The starting design was a 72-residue helical minibinder against a HicB-like antitoxin domain-containing protein from a toxin-antitoxin system.

Target sequence: MTLNEYMELPYRMEVVPDKEEGGYAVMFPELPGCMTCGETLESAVSNAEDAKKEWILAALEEGQEIPMPDGLNDYSGQFKLRIPKSLHRQLSEQSKREGISMNQYCLYLLSRNDAIHSQG

Starting binder sequence: SMTFEEAWARAKRRFARIVREEGVEISEEMLQGYLIGLKSFLRRKMKGKGLTPEEVSSEAFLKDYLDRVAAR

The two are predicted to dock like this:
Amino acid sequence: MTLNEYMELPYRMEVVPDKEEGGYAVMFPELPGCMTCGETLESAVSNAEDAKKEWILAALEEGQEIPMPDGLNDYSGQFKLRIPKSLHRQLSEQSKREGISMNQYCLYLLSRNDAIHSQG
Amino acid sequence: SMTFEEAWARAKRRFARIVREEGVEISEEMLQGYLIGLKSFLRRKMKGKGLTPEEVSSEAFLKDYLDRVAAR
């Protein structure tokens, strides 16, 4: 990917007032070491865009892999759910009757119920 | 006079040593990110504030950078 393509990605920006010295500190948590500051919020945000550009440029120059922003990918699509043994058996038996995996059967049930709630 | 590449090489070595000597607990992935951030920070300070290659590779400058990126 090019510098311009990375600059379009939705990297998070954190802005924190510096109560002791005044002004604002800015960092991009997804880009380690990418930070700056400004005396006003406006200048801190403007400086932050420059800092992001320079960080990405430096990474490209060094051949370092650049992390992708994970804001839209905060969810892996996986989680653990504890269920009663009787429900587990029931899901296993029903999925076999349908000719699909238990995971696929659970996905069907969850998707069906979510679609019912989505209809007005 | 010292070039940017020479200043960057010196800064990189000194920063890695400072992190180790100060006992800063970070992963290798985080350290690599800090080094990338350091390169961009040096460049911005030289261009924007007119700091010399010697100044941006000094221990005082690098310790200040470490304090900024490793803030609690």
């Amino acid at each position: 990917m090019t510098l311009n393509e990375y600059m379009e990605l939705p990297y998070r920006m954190e802005v924190v007032p510096d109560k002791e010295e005044g002004g604002y500190a800015v960092m991009f948590p997804e880009l380690p070491g990418c930070m700056t500051c400004g005396e006003t919020l406006e200048s801190a945000v403007s400086n932050a865009e420059d800092a992001k550009k320079e960080w990405i440029l430096a990474a490209l120059e060094e051949g370092q892999e650049i992390p992708m922003p994970d804001g839209l990918n905060d969810y892996s699509g996986q989680f653990k759910l504890r269920i009663p043994k009787s429900l587990h058996r029931q899901l296993s038996e029903q999925s076999k009757r349908e000719g699909i995996s238990m995971n696929q059967y659970c996905l069907y049930l969850l998707s069906r119920n979510d679609a019912i709630h989505s209809q007005g | 006079s010292m070039t940017f590449e020479e200043a960057w090489a010196r800064a990189k070595r000194r920063f890695a040593r400072i992190v180790r000597e100060e006992g800063v607990e970070i992963s290798e992935e985080m350290l690599q990110g800090y080094l990338i951030g350091l390169k961009s920070f040096l460049r911005r300070k030289m261009k924007g504030k007119g700091l010399t290659p010697e100044e941006v590779s000094s221990e005082a400058f690098l310790k200040d950078y470490l304090d900024r990126v490793a803030a609690r």

All structures and outcomes were computed rather than measured, with each effect drawn from a comparison of predicted interfaces.

The binder lay against the target mainly through helix 2. Its Ile36 sat among target Trp55, Ala58, Ala59, Glu62 and Gln64, while its Met30 and Tyr34 rested on the target loop at Pro32. Binder Lys39 formed salt bridges with target Glu61 and Glu62, and binder Arg43 also paired with Glu61. Binder Phe41, joined by Tyr65, Arg68 and Val69 from helix 4, gathered around Met35 on a target strand.

## Variant 1: Val69 to Arg

Changing binder Val69 to Arg in helix 4 made predicted binding much weaker. Valine had rested against target Gly33 and Met35, whereas the variant could not be placed reliably on the target. A long, charged side chain probably suited this small nonpolar contact poorly.

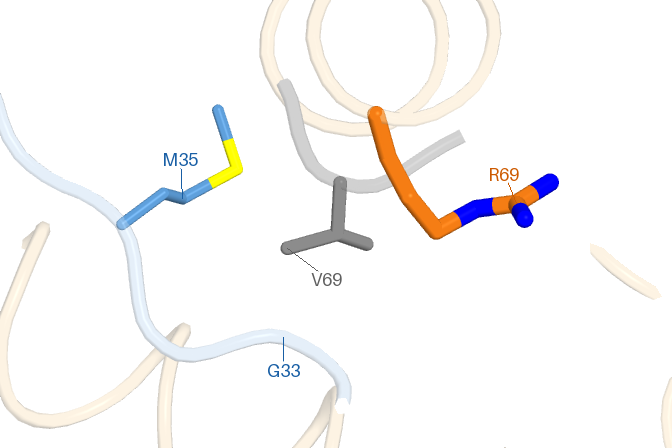
Val69 to Arg beside target Gly33 and Met35, with the old side chain in gray, the new one in orange and target residues in blue. These views use one predicted model apiece and draw its polar contacts as dashes; the text goes by what most predictions agree on, which may be fewer bonds.

## Variant 2: Arg44 to Gln

Predicted binding was essentially unchanged by Arg44 to Gln in binder helix 2. Arginine had hydrogen-bonded to target Thr36 and leaned on Ala51. Glutamine kept the Thr36 bond and made another to the backbone of target Met35, suggesting that the positive charge was dispensable. The starting design remained the current lead.

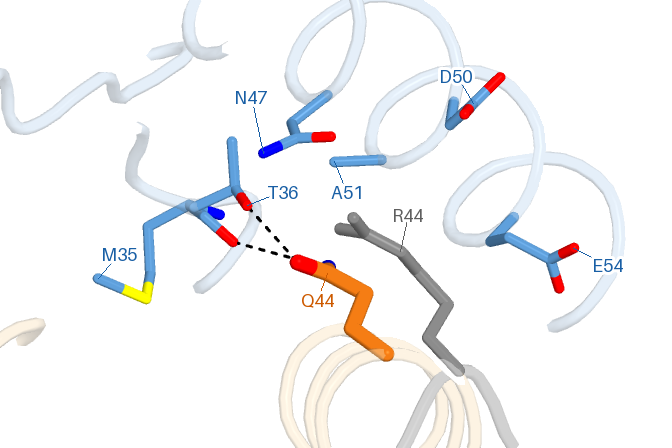
Arg44 to Gln among target Met35, Thr36, Ala51 and their neighbours.

## Variant 3: Val69 to Ala

The binder substitution Val69 to Ala weakened predicted binding. Alanine only grazed target Met35 and no longer reached Gly33, and binder Ser40 lost its contact with target Glu54. New salt bridges, from binder Arg44 to target Glu54 and from binder Arg68 to target Asp18 and Glu21, did not compensate. Alongside the arginine result, this pointed to a preference for a medium-sized nonpolar side chain.

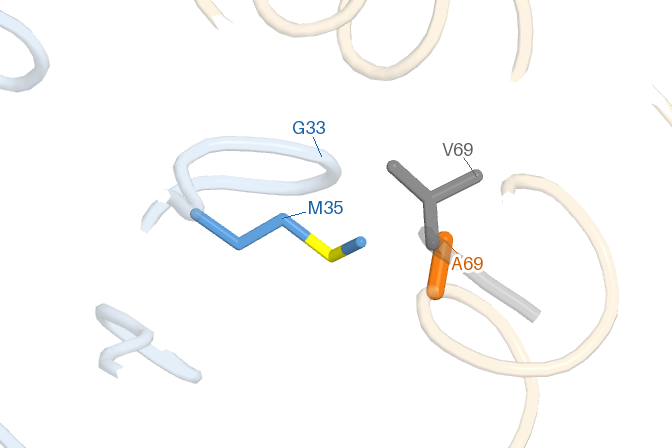
Val69 to Ala beside target Gly33 and Met35.

## Variant 4: Arg44 to Lys

With binder Arg44 changed to Lys, predicted binding was weaker. No dependable arrangement of the complex emerged, so the fate of the contacts with target Thr36 and Ala51 was unknown. Since neutral glutamine had been tolerated, keeping the charge appeared to be neither necessary nor sufficient.

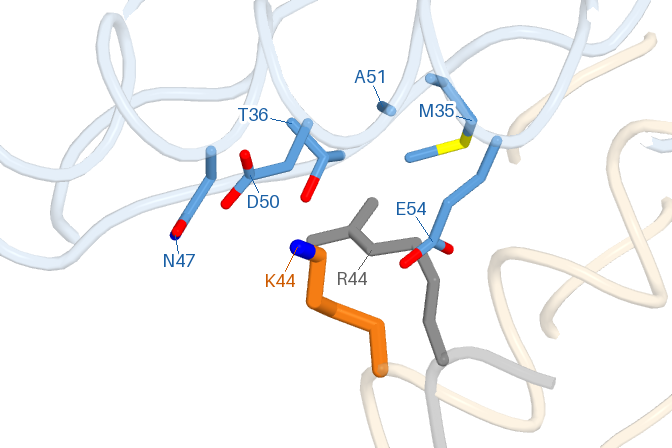
Arg44 to Lys near target Thr36, Asp50, Ala51 and Glu54.

## Variant 5: Tyr65 to Trp

Tyr65 to Trp, in binder helix 4, gave weaker predicted binding. Tyrosine had lain against target Met35 and hydrogen-bonded to the backbone of target Gly33. Tryptophan touched both residues but made no such bond, and binder Ser40 came away from target Glu54. Either the missing hydroxyl or the larger ring could have been responsible.

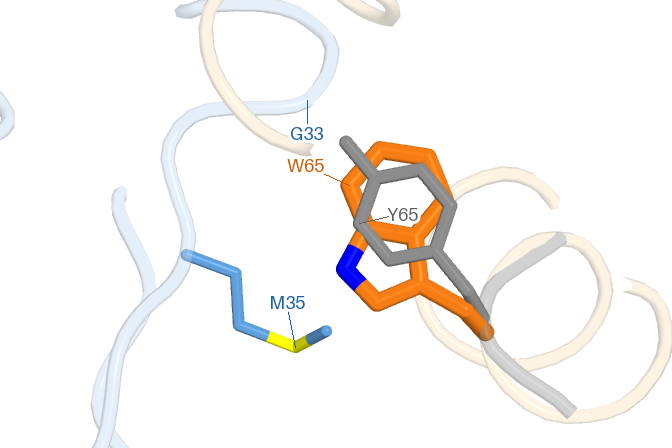
Tyr65 to Trp beside target Gly33 and Met35, with the old binder laid onto the new pose.

## Variant 6: Gly33 to Leu

Changing the binder's Gly33 to Leu in helix 2 made predicted binding much stronger. Glycine had only brushed target Pro32, Gly33 and Trp55, while leucine nestled among target Pro32, Trp55, Gln64 and Pro67. It apparently filled a largely nonpolar hollow, and may also have steadied the helix, as leucine favors helices more than glycine does.

The gain came even though binder Tyr65 lost its hydrogen bond to target Gly33 and binder Val69 lost contact with the same residue. This variant became the current lead.

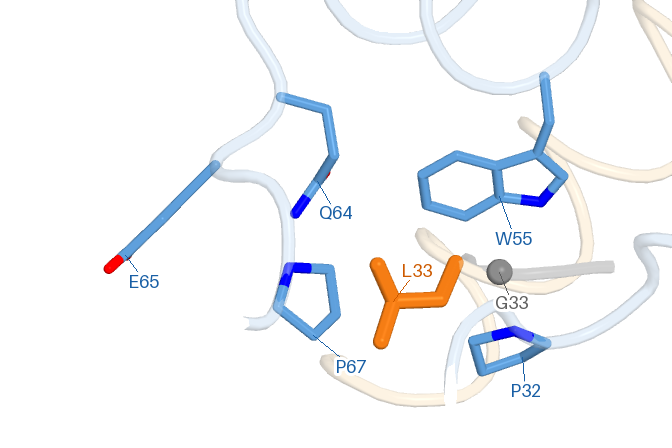
Binder Gly33 to Leu among target Pro32, Trp55, Gln64, Glu65 and Pro67.

## Variant 7: Gln32 to Phe

Predicted binding became much weaker on changing Gln32 to Phe in binder helix 2. In the current lead, glutamine made only glancing contact with target Gln64, and phenylalanine did the same. The contacts did not explain the loss.

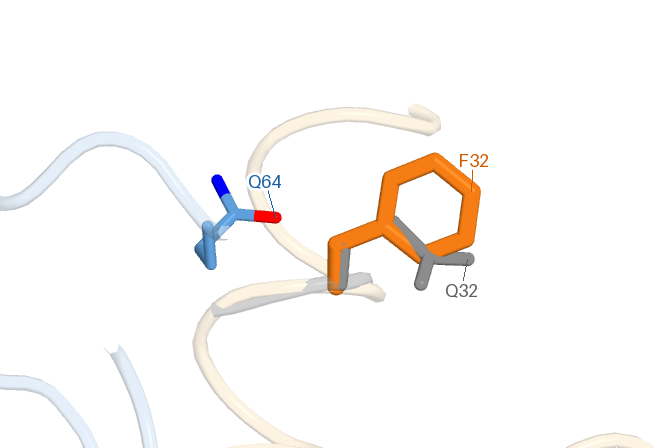
Gln32 to Phe near target Gln64, with the old binder laid onto the new pose.

## Variant 8: Ser40 to Leu

Ser40 to Leu, in binder helix 2, weakened predicted binding. Serine had sat against target Glu54, and leucine reached Trp55 as well. However, binder Lys39 lost its salt bridge to target Glu61 and its packing against Ala58 and Glu62.

Binder Tyr65 regained its hydrogen bond, and binder Lys45 and Arg68 paired with target Glu21 and Asp18, respectively. The extra bulk may have shifted the helix, costing more at Lys39 than these gains returned.

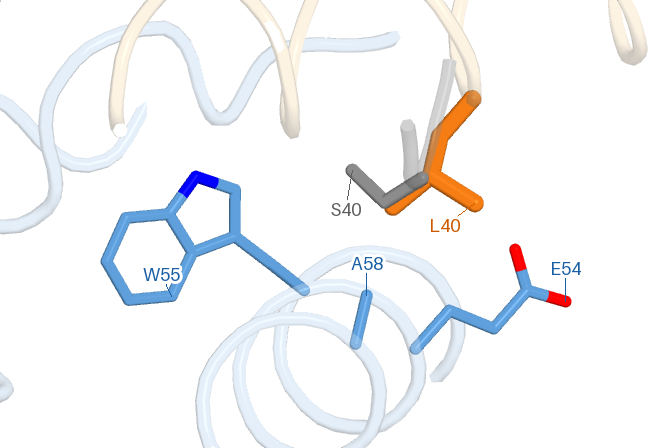
Ser40 to Leu beside target Glu54, Trp55 and Ala58.

## Variant 9: Phe41 to Pro

Changing binder Phe41 to Pro left predicted binding far weaker. The aromatic ring had lain against target Met35, and the variant had no trustworthy placement. Proline lacks the backbone amide hydrogen that a helix relies on, so it probably distorted helix 2 as well as removing a nonpolar contact.

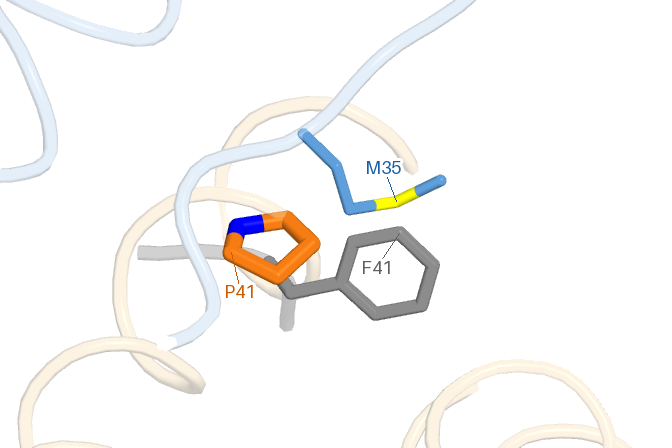
Phe41 to Pro beside target Met35.

## Variant 10: Ile36 to Met

Ile36 to Met, in binder helix 2, made little difference to predicted binding. Methionine kept isoleucine's contacts with target Trp55, Ala59, Glu62 and Gln64 but not Ala58. In binder helix 1, Trp8 gained packing and Lys12 a salt bridge, both with target Glu62. The site seemed to accept another nonpolar side chain of similar size, and the current lead kept Ile36.

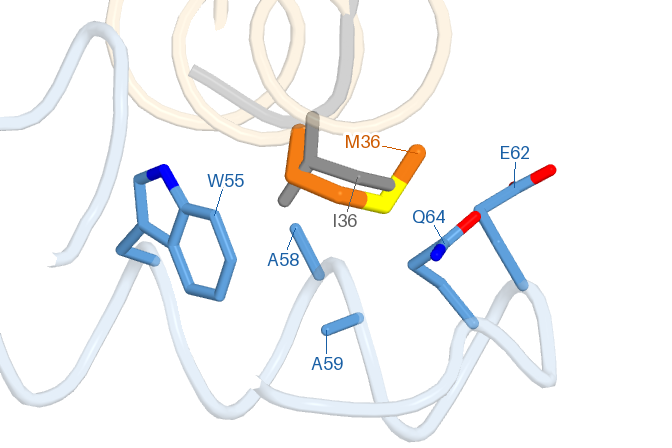
Ile36 to Met among target Trp55, Ala58, Ala59, Glu62 and Gln64.

## Variant 11: Gly37 to Ile

The substitution Gly37 to Ile in binder helix 2 produced much weaker predicted binding. Glycine had lightly touched target Pro32, Gly33 and Trp55, and with isoleucine the binder's position became uncertain. The glycine at binder position 33 had shown the same light contacts, so these alone did not signal room to grow. At position 37 the helix probably ran too close to the target for a branched side chain.

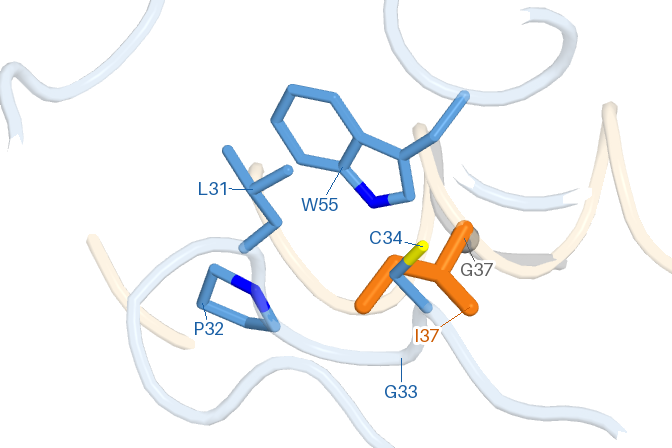
Gly37 to Ile near target Leu31, Pro32, Gly33, Cys34 and Trp55, with the variant laid onto the earlier design's pose.

## Variant 12: Arg44 to Leu

With binder Arg44 changed to Leu, predicted binding was stronger. In the current lead, arginine had hydrogen-bonded to target Thr36 and the backbone of Asn47 while lying against Asp50, Ala51 and Glu54. Leucine kept only the packing with Ala51 and Glu54, and binder Ser40 gained contact with target Trp55.

Given that glutamine and lysine had brought no benefit in the starting design, a compact nonpolar side chain may have seated better against the target helix than polar ones did. The variant, carrying Leu33 and Leu44, became the current lead.

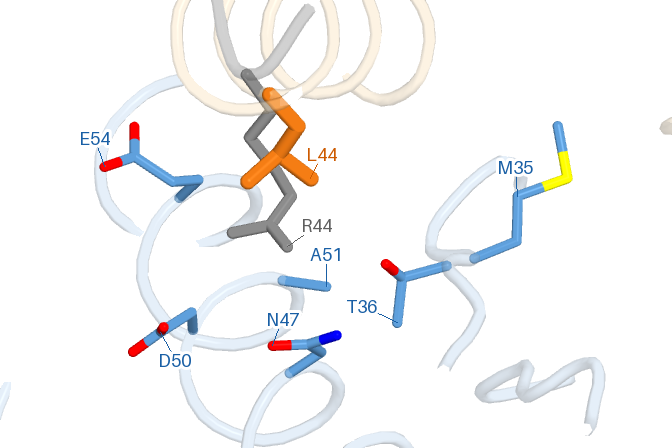
Arg44 to Leu near target Thr36, Asn47, Asp50, Ala51 and Glu54.

## Variant 13: Trp8 to Arg

Trp8 to Arg, in binder helix 1, sharply weakened predicted binding. Tryptophan's hydrogen bond to target Glu62 gave way to a salt bridge, while binder Lys39 lost its packing against that glutamate. Target Glu54 also swapped its salt bridge from binder Lys47 to Arg43. The large ring may have supported Lys39 or the binder's fold in a way that a flexible, charged side chain could not.

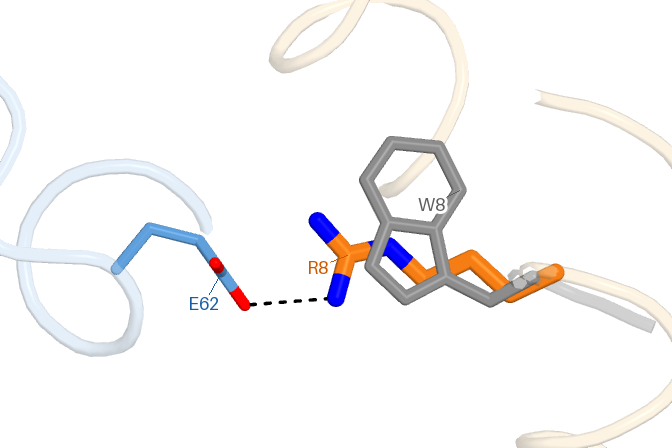
Trp8 to Arg beside target Glu62.

## Variant 14: Gln32 to Ala

Predicted binding held steady when binder Gln32 was changed to Ala. Both side chains only skimmed target Gln64, suggesting that the glutamine amide contributed little. The substitution was not carried forward.

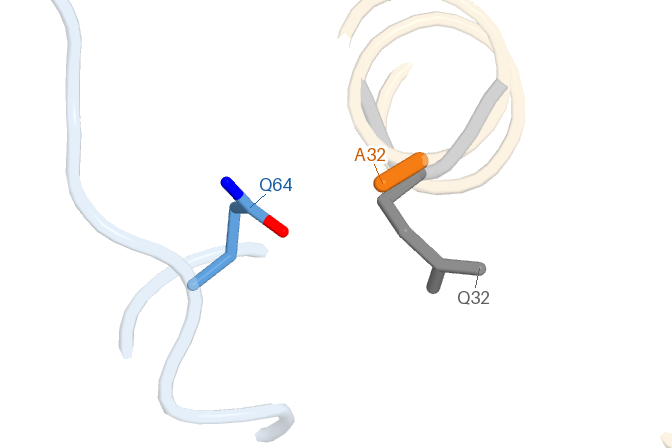
Gln32 to Ala near target Gln64.

## Variant 15: Gln32 to Leu

Changing binder Gln32 to Leu left predicted binding about the same, and the current lead stood. Leucine scarcely reached target Gln64, and new contacts from binder Tyr34 to target Gly33 and from binder Leu44 to target Asp50 brought no clear benefit. The earlier penalty for phenylalanine therefore seemed tied to its large ring rather than to nonpolar character.

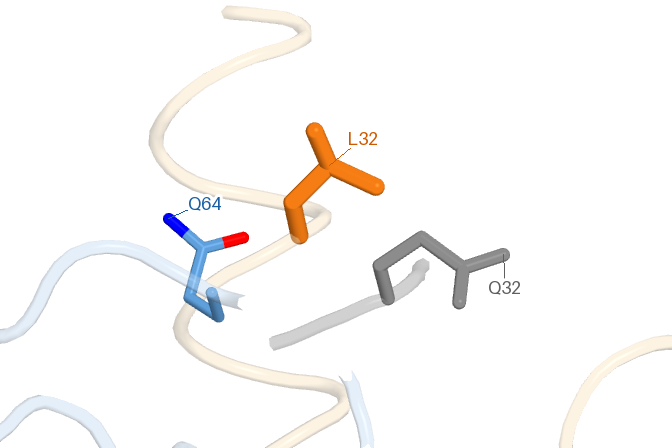
Gln32 to Leu near target Gln64.

## Variant 16: Ser40 to Asn

The binder substitution Ser40 to Asn made predicted binding far weaker. Serine had touched target Glu54 and Trp55, whereas asparagine stayed against Glu54 and hydrogen-bonded to its backbone but lost Trp55. As with leucine at this position, binder Lys39 lost its salt bridge to target Glu61 and its packing with Ala58 and Glu62. The same disruption from both a polar and a nonpolar replacement suggested that size was the problem.

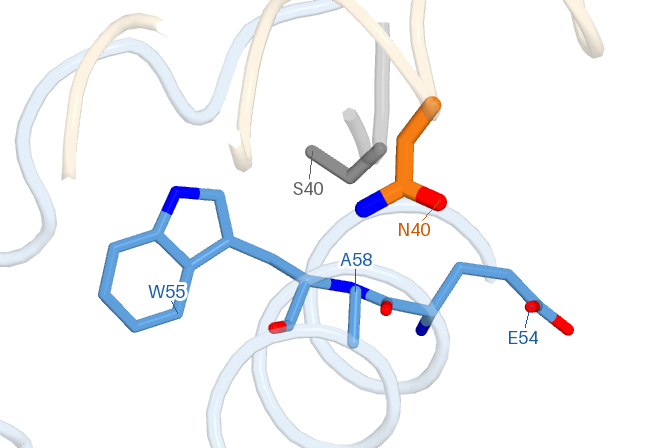
Ser40 to Asn beside target Glu54, Trp55 and Ala58.

## Variant 17: Lys12 to Met

Lys12 to Met, in binder helix 1, led to weaker predicted binding. Lysine had been just within reach of target Glu62, while methionine made no consistent contact with the target, and binder Lys39 lost its packing against Glu62. A positive charge near this acidic patch may have helped even without close contact.

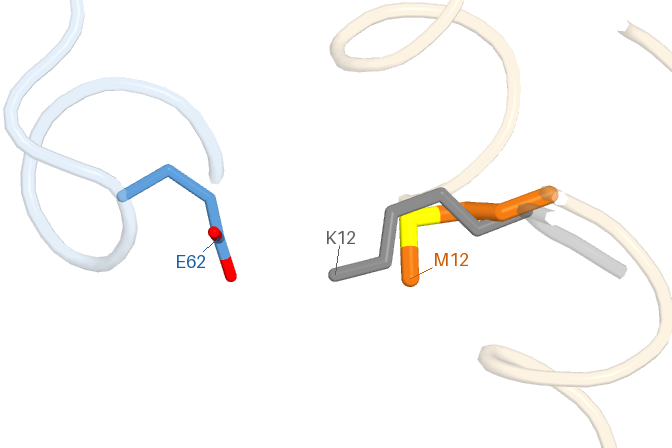
Lys12 to Met near target Glu62.

## Variant 18: Tyr34 to Met

Changing Tyr34 to Met in binder helix 2 had no appreciable effect on predicted binding. Tyrosine had rested on target Pro32, which methionine only brushed, so the ring's contact appeared to matter little. The current lead kept Tyr34.

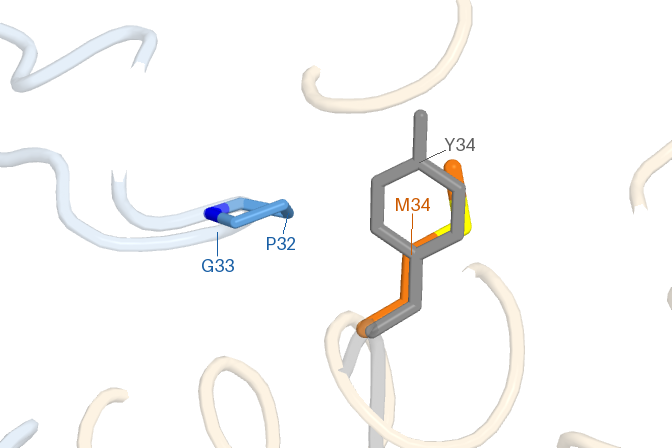
Tyr34 to Met beside target Pro32 and Gly33.

## The final design

The best design overall was variant 12, which combined Gly33 to Leu with Arg44 to Leu. Its predicted binding was much stronger than that of the starting design, and its interface was modelled with confidence.

Final binder sequence: SMTFEEAWARAKRRFARIVREEGVEISEEMLQLYLIGLKSFLRLKMKGKGLTPEEVSSEAFLKDYLDRVAAR

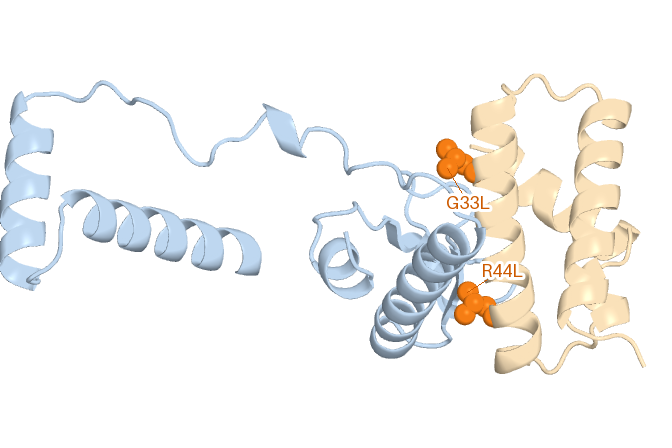
The whole final complex, with the target in pale blue, the binder in pale orange and the side chains that differ from the start as orange spheres.

## What this target wanted from a binder

The predictions favored a helix presenting medium-sized nonpolar side chains to the target. Binder Leu33 sat among target Pro32, Trp55 and Pro67, isoleucine or methionine at binder position 36 lay against target Trp55 and Ala59, and binder Leu44 met target Ala51 and Glu54. Around target Met35, binder Phe41, Tyr65 and Val69 each fared better than the replacements tried.

At the target's acidic Glu61 and Glu62, the favored design kept salt bridges from binder Lys39 and Arg43, though neither was substituted directly, along with binder Trp8 and Lys12 nearby. Binder position 34 accepted methionine, and position 32 accepted alanine or leucine but not phenylalanine.

The predictions also favored keeping binder Gly37 and Ser40 small, and disfavored proline within helix 2 or a charge at position 69. Extra hydrogen bonds and salt bridges did not by themselves strengthen predicted binding; the gains came from nonpolar side chains that appeared to fit the available space.